# Shaping a nanobody against RKP

A tryptophan, with its broad aromatic ring, stands out among the charged and polar residues on one face of RKP, an E3 ubiquitin-protein ligase from Arabidopsis thaliana. RKP is the target here, and the binder is a nanobody. All structures and binding effects below are model predictions, so experiments might show something different.

The target sequence: KLHGDLDVSVSQREGISVVHHGVGPPIVGLEEFSICGDIRIVKPPLVLESLALFSSARANACIWKGKWMYEVALETSGIQQLGWATLACPFTDQKGVGDADDSYAFDGRRVSKWNKEAEPYGQSWVAGDVIGCCIDLNCDEIYFYRNGVSLGAAFTGIRKLGPGFGYYPAISLSQGERCELNFGAYPF

The starting nanobody: QVQLQESGGGLVQAGGSLRLSCTTSGFTFSNYAFSWFRQAPGEEREFVGAISWSGGSTDYADSVKGRFTISRDNAKNTFYLQMNSLKTEDTAVYYCAASRGTEYYSPSEYDYWGQGTQVTVSS

Predicted structure:
């Protein structure tokens, strides 16, 4: 099974939802107040289109323990940065998922993985591809799939951030890029 | 404590114009996207149009494109719908709605709603 292992328990502290395994609603969506740029969102299914030059968003659920996977069906094949970020990861009009050291991304247009710096990784993507984005905090790894085929571990030794500070699914889209997110509500 | 209040509704002849306002309080206005929905008797709420939290993007239902314009004034915590070239089909109760961060087409995704203002377009 490649879908997330989410045990929902919710603790509140100032401005941040804090959890012991993961936190989020029963149906995972986007955390809209933290969107940087301008993203058009259609539900259901959860389809995103960037209307600004560069836009970033994270899900409204995270984990700090166990394994979780989400899928991105690409409707376009340009620059997107798909992966995982902390709540505190800064998104700006120039920086998105993978541009800061507390975030990790795969970009199949540039065939690179991103954690502050780019390194070669993966395969080029085309419209219609389904990208699996997996985090395994049991093994401290992040890895990606393309159409069900593993691209190998992208990042190893990823830093655990302590209880209440987890990793969120997160994506960045260049202008006009479109994709459909599946946080585990339906098979692909 | 969060309040959205529509105003500006009323009776107008077909071909005429109205401007609706949605005045808000109780949250940080600039963190929210806003939408107008409308509901005719016996119908479900229908998306009319939306404006992003940044103000950089708007979107409209096909039935109103070119006739309706949405804008926001962050200094006044107010969101507007300018309705031109009104048709009898535009008769409805108009609601403003707020969603944190982004806009949606579905009413079920909105966090806060106004109480509605009636717009009646006579032939």
């Amino acid at each position: 099974k490649l879908h997330g292992d989410l045990d929902v328990s919710v603790s509140q502290r100032e401005g941040i939802s804090v959890v012991h395994h993961g936190v989020g609603p029963p149906i995972v969506g986007l955390e809209e107040f933290s969107i940087c740029g301008d993203i058009r969102i259609v539900k259901p299914p959860l389809v995103l289109e960037s209307l600004a030059l560069f836009s970033s968003a994270r899900a409204n659920a995270c984990i700090w323990k166990g394994k979780w996977m989400y899928e991105v069906a690409l409707e376009t094949s340009g620059i997107q940065q798909l992966g995982w970020a902390t709540l505190a990861c800064p998104f700006t009009d120039q920086k998105g998922v993978g541009d800061a050291d507390d975030s990790y991304a795969f970009d199949g247009r540039r065939v690179s993985k991103w954690n502050k710096e780019a390194e070669p990784y993966g395969q080029s993507w085309v419209a219609g591809d389904v990208i699996g984005c997996c985090i395994d905090l049991n093994c401290d790894e992040i890895y990606f799939y393309r159409n069900g085929v593993s691209l190998g571990a992208a990042f190893t030794g990823i830093r655990k951030l302590g209880p209440g500070f987890g990793y969120y699914p997160a994506i960045s889209l260049s202008q006009g890029e479109r994709c459909e997110l599946n946080f585990g509500a339906y098979p692909f | 404590q969060v309040q959205l209040q529509e105003s500006g509704g009323g009776l107008v002849q077909a071909g005429g114009s109205l401007r609706l306002s949605c005045t808000t309080s109780g949250f940080t206005f600039s963190n929210y996207a806003f939408s107008w929905f409308r509901q005719a008797p016996g119908e479900e709420r229908e998306f009319v149009g939306a404006i992003s939290w940044s103000g950089g993007s708007t979107d409209y239902a096909d039935s109103v494109k070119g006739r309706f314009t949405i804008s926001r004034d962050n200094a006044k915590n107010t969101f507007y719908l300018q309705m031109n070239s009104l048709k009898t089909e535009d008769t409805a109760v108009y609601y403003c709605a707020a969603s944190r961060g982004t806009e949606y087409y579905s009413p079920s995704e909105y966090d806060y709603w106004g109480q509605g203002t009636q717009v009646t377009v006579s032939s």

Numbering runs sequentially along each chain, with no antibody scheme. Each round mutates the reference, meaning the best design so far, in its binding loops CDR1, CDR2 or CDR3.

## Round 1

What happens on changing the binder's threonine 28 to aspartate in CDR1 and threonine 102 to leucine in CDR3? Neither threonine has an assignable partner, because the starting nanobody cannot be placed reliably on RKP.

The pair fares just as poorly in silico as the start. With the added charge and hydrophobic surface, the placement remains uncertain.

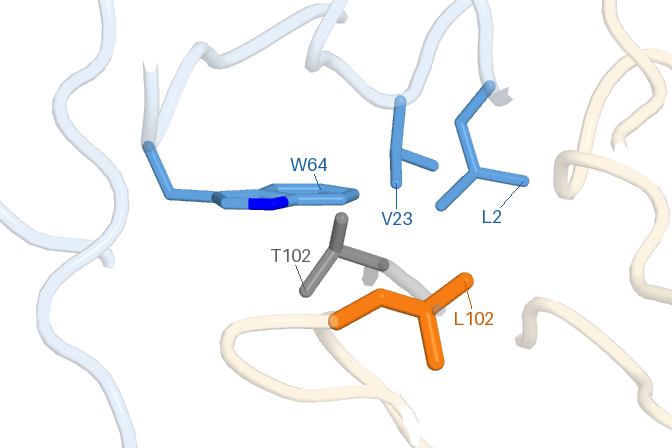
Threonine 102 (gray) to leucine (orange), with the old binder laid onto the new pose and target Leu2, Val23 and Trp64 in blue. The close-ups each come from a single predicted structure, whose polar contacts are dashed; the description keeps to bonds found in a majority of the models.

## Round 2

What does threonine 28 to aspartate do alone, from the same unsettled start?

It is predicted to be neutral. No dependable binding mode emerges, so this negative charge appears insufficient by itself.

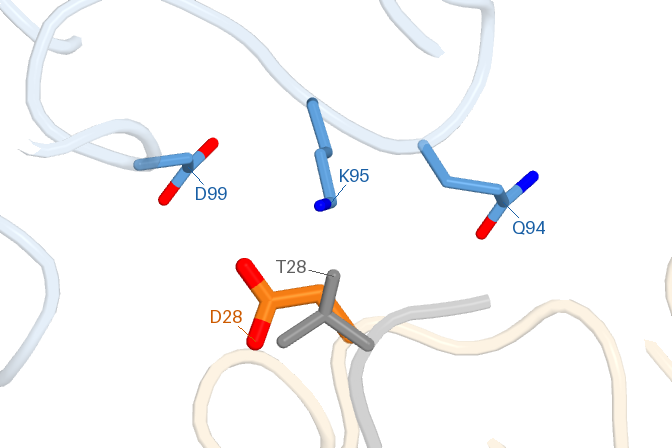
Threonine 28 to aspartate near target Gln94, Lys95 and Asp99, with the old binder superimposed on the new pose.

## Round 3

How does threonine 28 to aspartate fare alongside aspartate 59 to tyrosine in CDR2 and glutamate 103 to tyrosine in CDR3? None of the old residues has defined contacts.

The modelled interaction stays equally poor. Trading two acids for aromatic rings does not settle the nanobody, and the start remains the reference.

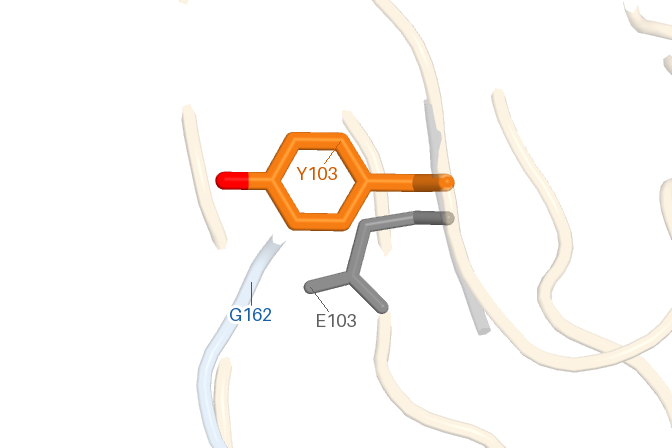
Glutamate 103 to tyrosine near target Gly162, with the old binder overlaid on the new pose.

## Round 4

What follows from changing tyrosine 104 to serine, which removes a CDR3 ring with no established partner?

Predicted binding is no better and no worse. The nanobody still lacks a trustworthy position, and the tyrosine stays.

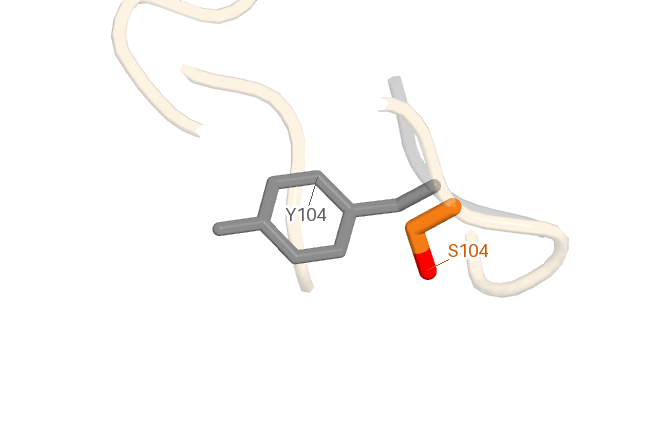
Tyrosine 104 to serine, with the old binder laid onto the new pose and no target residue close enough to draw.

## Round 5

What if CDR1 takes threonine 28 to aspartate, serine 30 to lysine and asparagine 31 to histidine together? These small polar residues have no reliable contacts in the reference.

The modelled interaction gets much stronger, and this design becomes the reference. Binder Asp28 forms a salt bridge with target Lys95 and hydrogen-bonds through its backbone to target Gln94. Binder Lys30 lies against the target's Trp114 and hydrogen-bonds to the backbone of its Lys116. Binder His31 rests on target Trp114 and Asp99 and hydrogen-bonds to target Asp99 and Arg110, reaching the latter through its backbone too.

A histidine ring can donate and accept hydrogen bonds while lying against an aromatic neighbour, which plausibly suits this mixed patch. The gain comes despite like charges meeting: binder Asp28 is near target Asp99, and binder Lys30 is near target Lys95. Since Asp28 alone does nothing, at least one of the other mutations is needed, but their shares are unknown.

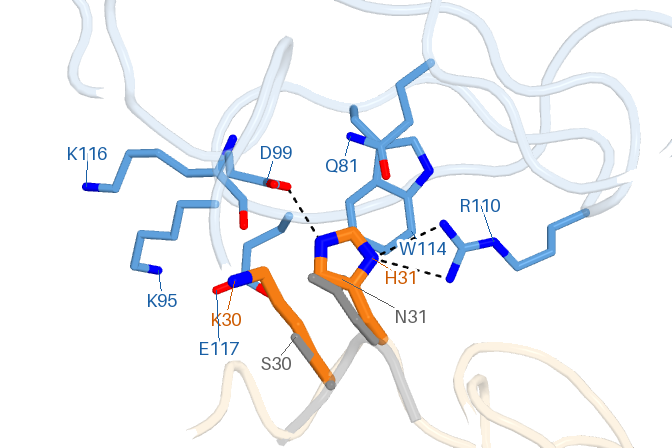
Asparagine 31 to histidine and serine 30 to lysine among target Lys95, Asp99, Arg110, Trp114 and Lys116, with the old binder overlaid on the new pose.

## Round 6

What comes of combining aspartate 28 to arginine, histidine 31 to glutamine, tyrosine 32 to leucine, arginine 100 to leucine and aspartate 111 to arginine? Binder Asp28 and His31 make the contacts just described, and Tyr32 hydrogen-bonds to target Gln94. Binder Arg100 touches target Phe54 and bonds to the Gln94 backbone, while binder Asp111 leans on target Leu53.

The set is predicted to impair binding severely and is dropped. The nanobody no longer has a credible placement. Arginine at 28 may repel target Lys95, and the leucine side chains cannot supply hydrogen bonds, but no single mutation can be blamed.

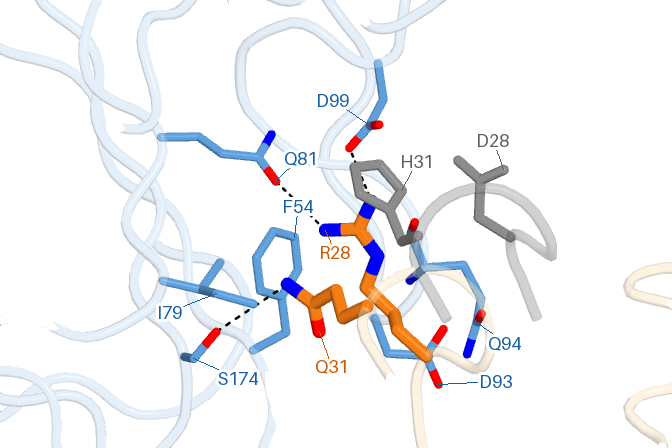
Histidine 31 to glutamine and aspartate 28 to arginine, with target residues including Phe54, Gln81, Gln94 and Asp99.

## Round 7

What is the effect of serine 57 to glutamate in CDR2, plus serine 99 to aspartate, threonine 102 to isoleucine, glutamate 103 to tyrosine and tyrosine 105 to threonine in CDR3? None of these binder residues touches RKP consistently.

This design far outperforms the reference in silico, and all five mutations carry forward. Only Ile102 gains a steady contact, against target Arg109. Meanwhile, binder Tyr32 takes over from Phe27 in packing against target Gln94.

Isoleucine may suit the hydrocarbon stretch of the arginine side chain. The other mutations could help by shaping the loops, so the credit belongs to the group.

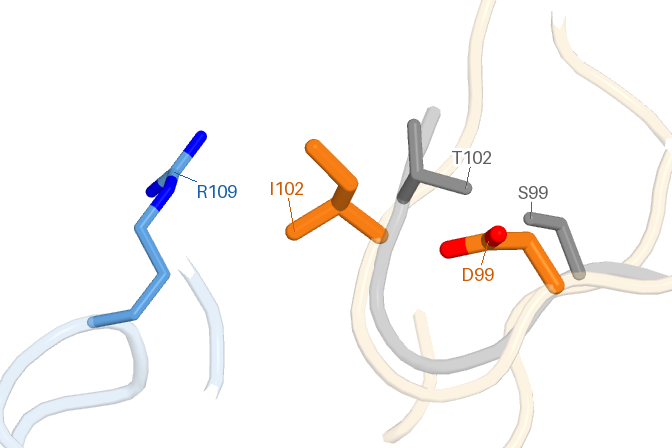
The binder's threonine 102 to isoleucine and serine 99 to aspartate, shown with target Arg109.

## Round 8

How does the design respond to serine 108 to aspartate, at a CDR3 position with no lasting target contact?

The mutation is predicted to be roughly neutral and is not kept. The aspartate finds no partner either, which probably explains why its charge matters little.

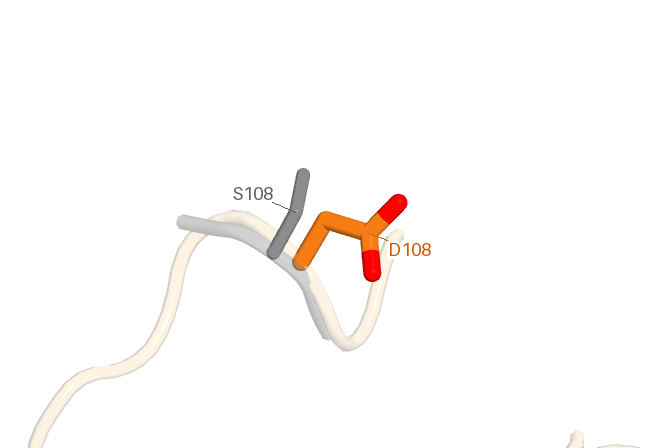
Serine 108 to aspartate, with no target residue near enough to show.

## Round 9

What about arginine 100 to asparagine? In the reference, binder Arg100 lies against target Phe54, hydrogen-bonds to target Gln81 and the Gln94 backbone, and forms a salt bridge with target Asp99. It also sits near the target's positive Arg110.

The modelled interaction gets far weaker, so arginine stays. This one mutation makes the whole placement uncertain. Asparagine is probably too short to reach the polar partners and too small to replace the packing.

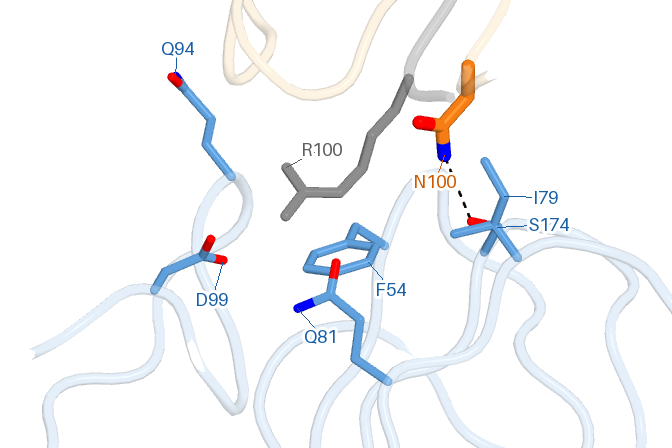
Arginine 100 to asparagine, with target Phe54, Ile79, Gln81, Gln94, Asp99 and Ser174.

## Round 10

What happens when serine 108 to aspartate is paired with glutamate 109 to arginine? Neither binder residue has a regular partner on RKP.

The pair performs about as well in silico as the reference, which stands. Neither new residue engages the target. Binder Asp28 stops packing against target Lys95, and binder Ile102 leaves target Arg109, suggesting that these packing contacts are not decisive.

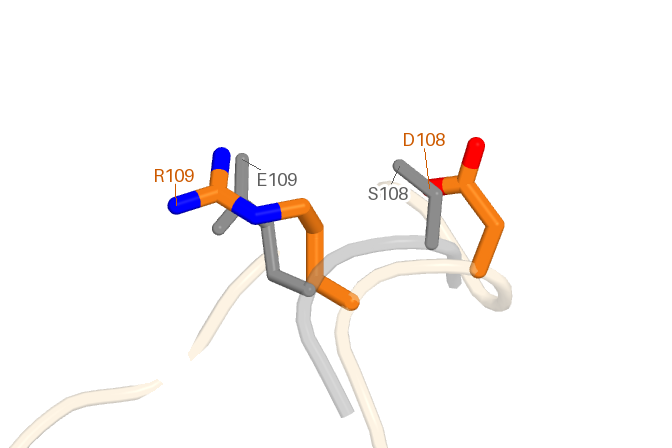
The binder's serine 108 to aspartate and glutamate 109 to arginine, with no target residue within drawing range.

## Round 11

What results from aspartate 59 to tyrosine together with tyrosine 103 to glutamate, which restores the starting residue there? Both binder positions lack persistent contact with RKP.

The combination is predicted to improve binding and becomes the reference. Neither new side chain touches the target steadily, although binder Ile102 now also meets target Ile79. A shift in loop shape is possible, but direct contacts do not explain the gain.

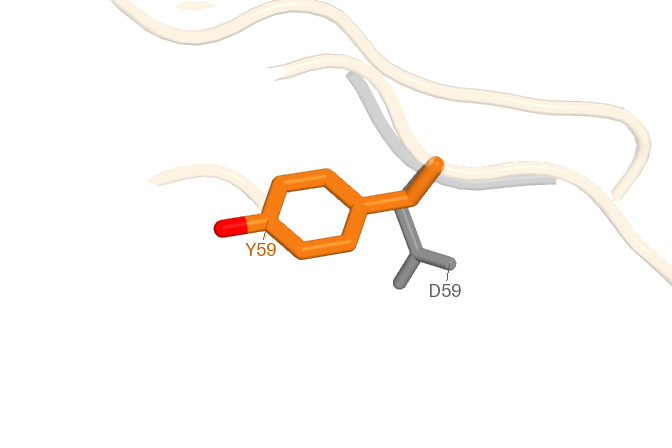
Aspartate 59 to tyrosine, with no target residue close enough to appear.

## Round 12

How do arginine 100 to phenylalanine and isoleucine 102 to tyrosine fare? Binder Arg100 holds its polar network beside target Phe54, and binder Ile102 rests on target Ile79 and Arg109.

The modelled interaction is about as strong as before, so the reference is retained. Phe100 nestles against target Leu53, Phe54 and Ile79. Tyr102 keeps the isoleucine's partners and adds a hydrogen bond to the Ile79 backbone. Binder Lys30 gains a salt bridge with target Asp99, while binder His31 loses its backbone bond to target Arg110, and binder Asp111 and Tyr112 leave target Leu53.

New packing seems to offset the lost polar bonds. Position 100 may therefore need a large side chain more than a positive charge, though Tyr102 could be compensating.

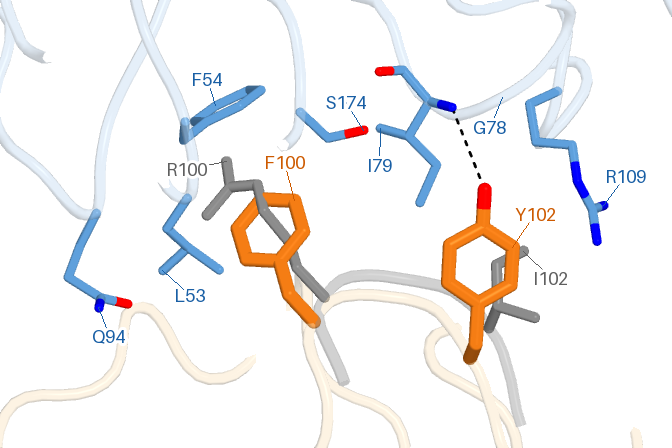
Arginine 100 to phenylalanine and isoleucine 102 to tyrosine, with target residues including Leu53, Phe54, Ile79 and Arg109.

## Round 13

What do aspartate 28 to valine and lysine 30 to leucine do? Binder Asp28 contacts target Gln94 and pairs with the charge of target Lys95, while binder Lys30 lies along target Trp114.

Together they are predicted to be strongly deleterious and are discarded. Val28 touches Lys95 without a salt bridge, and Leu30 only grazes target Trp114, Lys116 and Glu117. Binder Phe27 and Tyr112 gain contact with target Gln94, but Tyr32 stops packing there and Ile102 loses its partners.

Losing the salt bridge, lysine's long reach or both probably shifts the nanobody enough to disturb CDR3 as well.

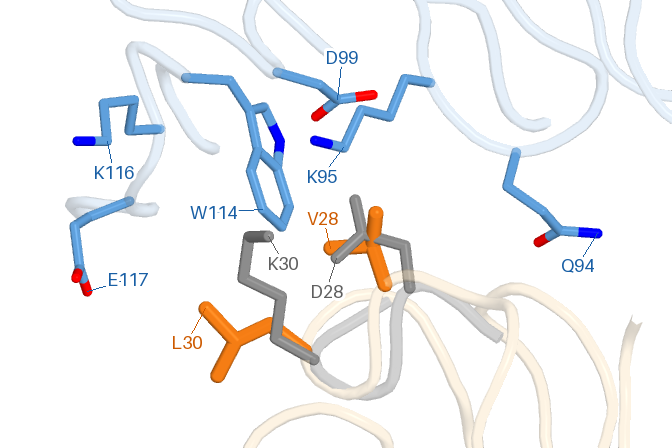
Aspartate 28 to valine and lysine 30 to leucine, with target Gln94, Lys95, Asp99, Trp114, Lys116 and Glu117.

## Round 14

What follows from isoleucine 102 to leucine with serine 108 to aspartate? Binder Ile102 sits against target Ile79 and Arg109, whereas Ser108 has no stable contact.

Predicted binding is essentially unchanged, and neither mutation is adopted. Leu102 meets the same partners and Asp108 meets none, so the exact branching at 102 seems unimportant.

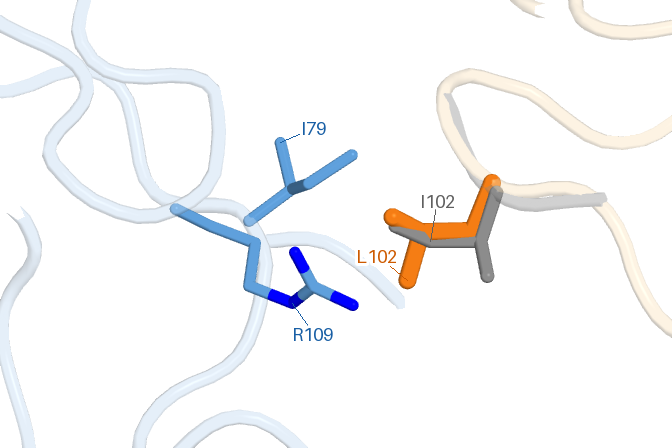
Isoleucine 102 to leucine beside target Ile79 and Arg109.

## The resulting design

The best design is the reference from round 11, which far outperforms the start in silico and has a confidently predicted interface. It differs from the start by Asp28, Lys30, His31, Glu57, Tyr59, Asp99, Ile102 and Thr105.

Its sequence: QVQLQESGGGLVQAGGSLRLSCTTSGFDFKHYAFSWFRQAPGEEREFVGAISWSGGETYYADSVKGRFTISRDNAKNTFYLQMNSLKTEDTAVYYCAADRGIEYTSPSEYDYWGQGTQVTVSS

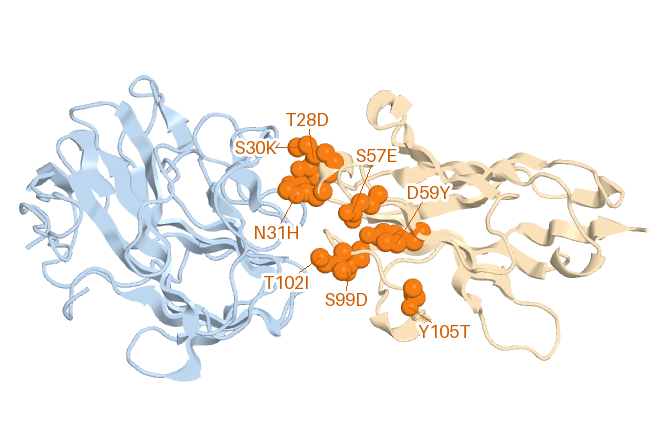
The whole final complex, with RKP pale blue, the nanobody pale orange and side chains that differ from the start as orange spheres.

## What RKP wants from a binder

In CDR1, the predictions favor a polar combination: an acid at 28 for target Lys95, a long side chain such as lysine at 30 against target Trp114, and histidine at 31 for target Asp99 and Arg110. Binder Tyr32 adds a hydrogen bond to target Gln94. Binder Trp53 in CDR2, never mutated here, covers target Arg110, Trp114 and Ala118.

In CDR3, they favor a large residue at 100, either arginine for the polar network or, at least alongside Tyr102, phenylalanine for target Leu53, Phe54 and Ile79. At 102, isoleucine, leucine or tyrosine can supply nonpolar surface against target Ile79 and Arg109. Binder positions 108 and 109 tolerate the charges tried, without predicted benefit.

The predictions argue against a short polar residue such as asparagine at 100, against making 28 and 30 hydrophobic together, and against replacing many of the binder's polar contacts at once.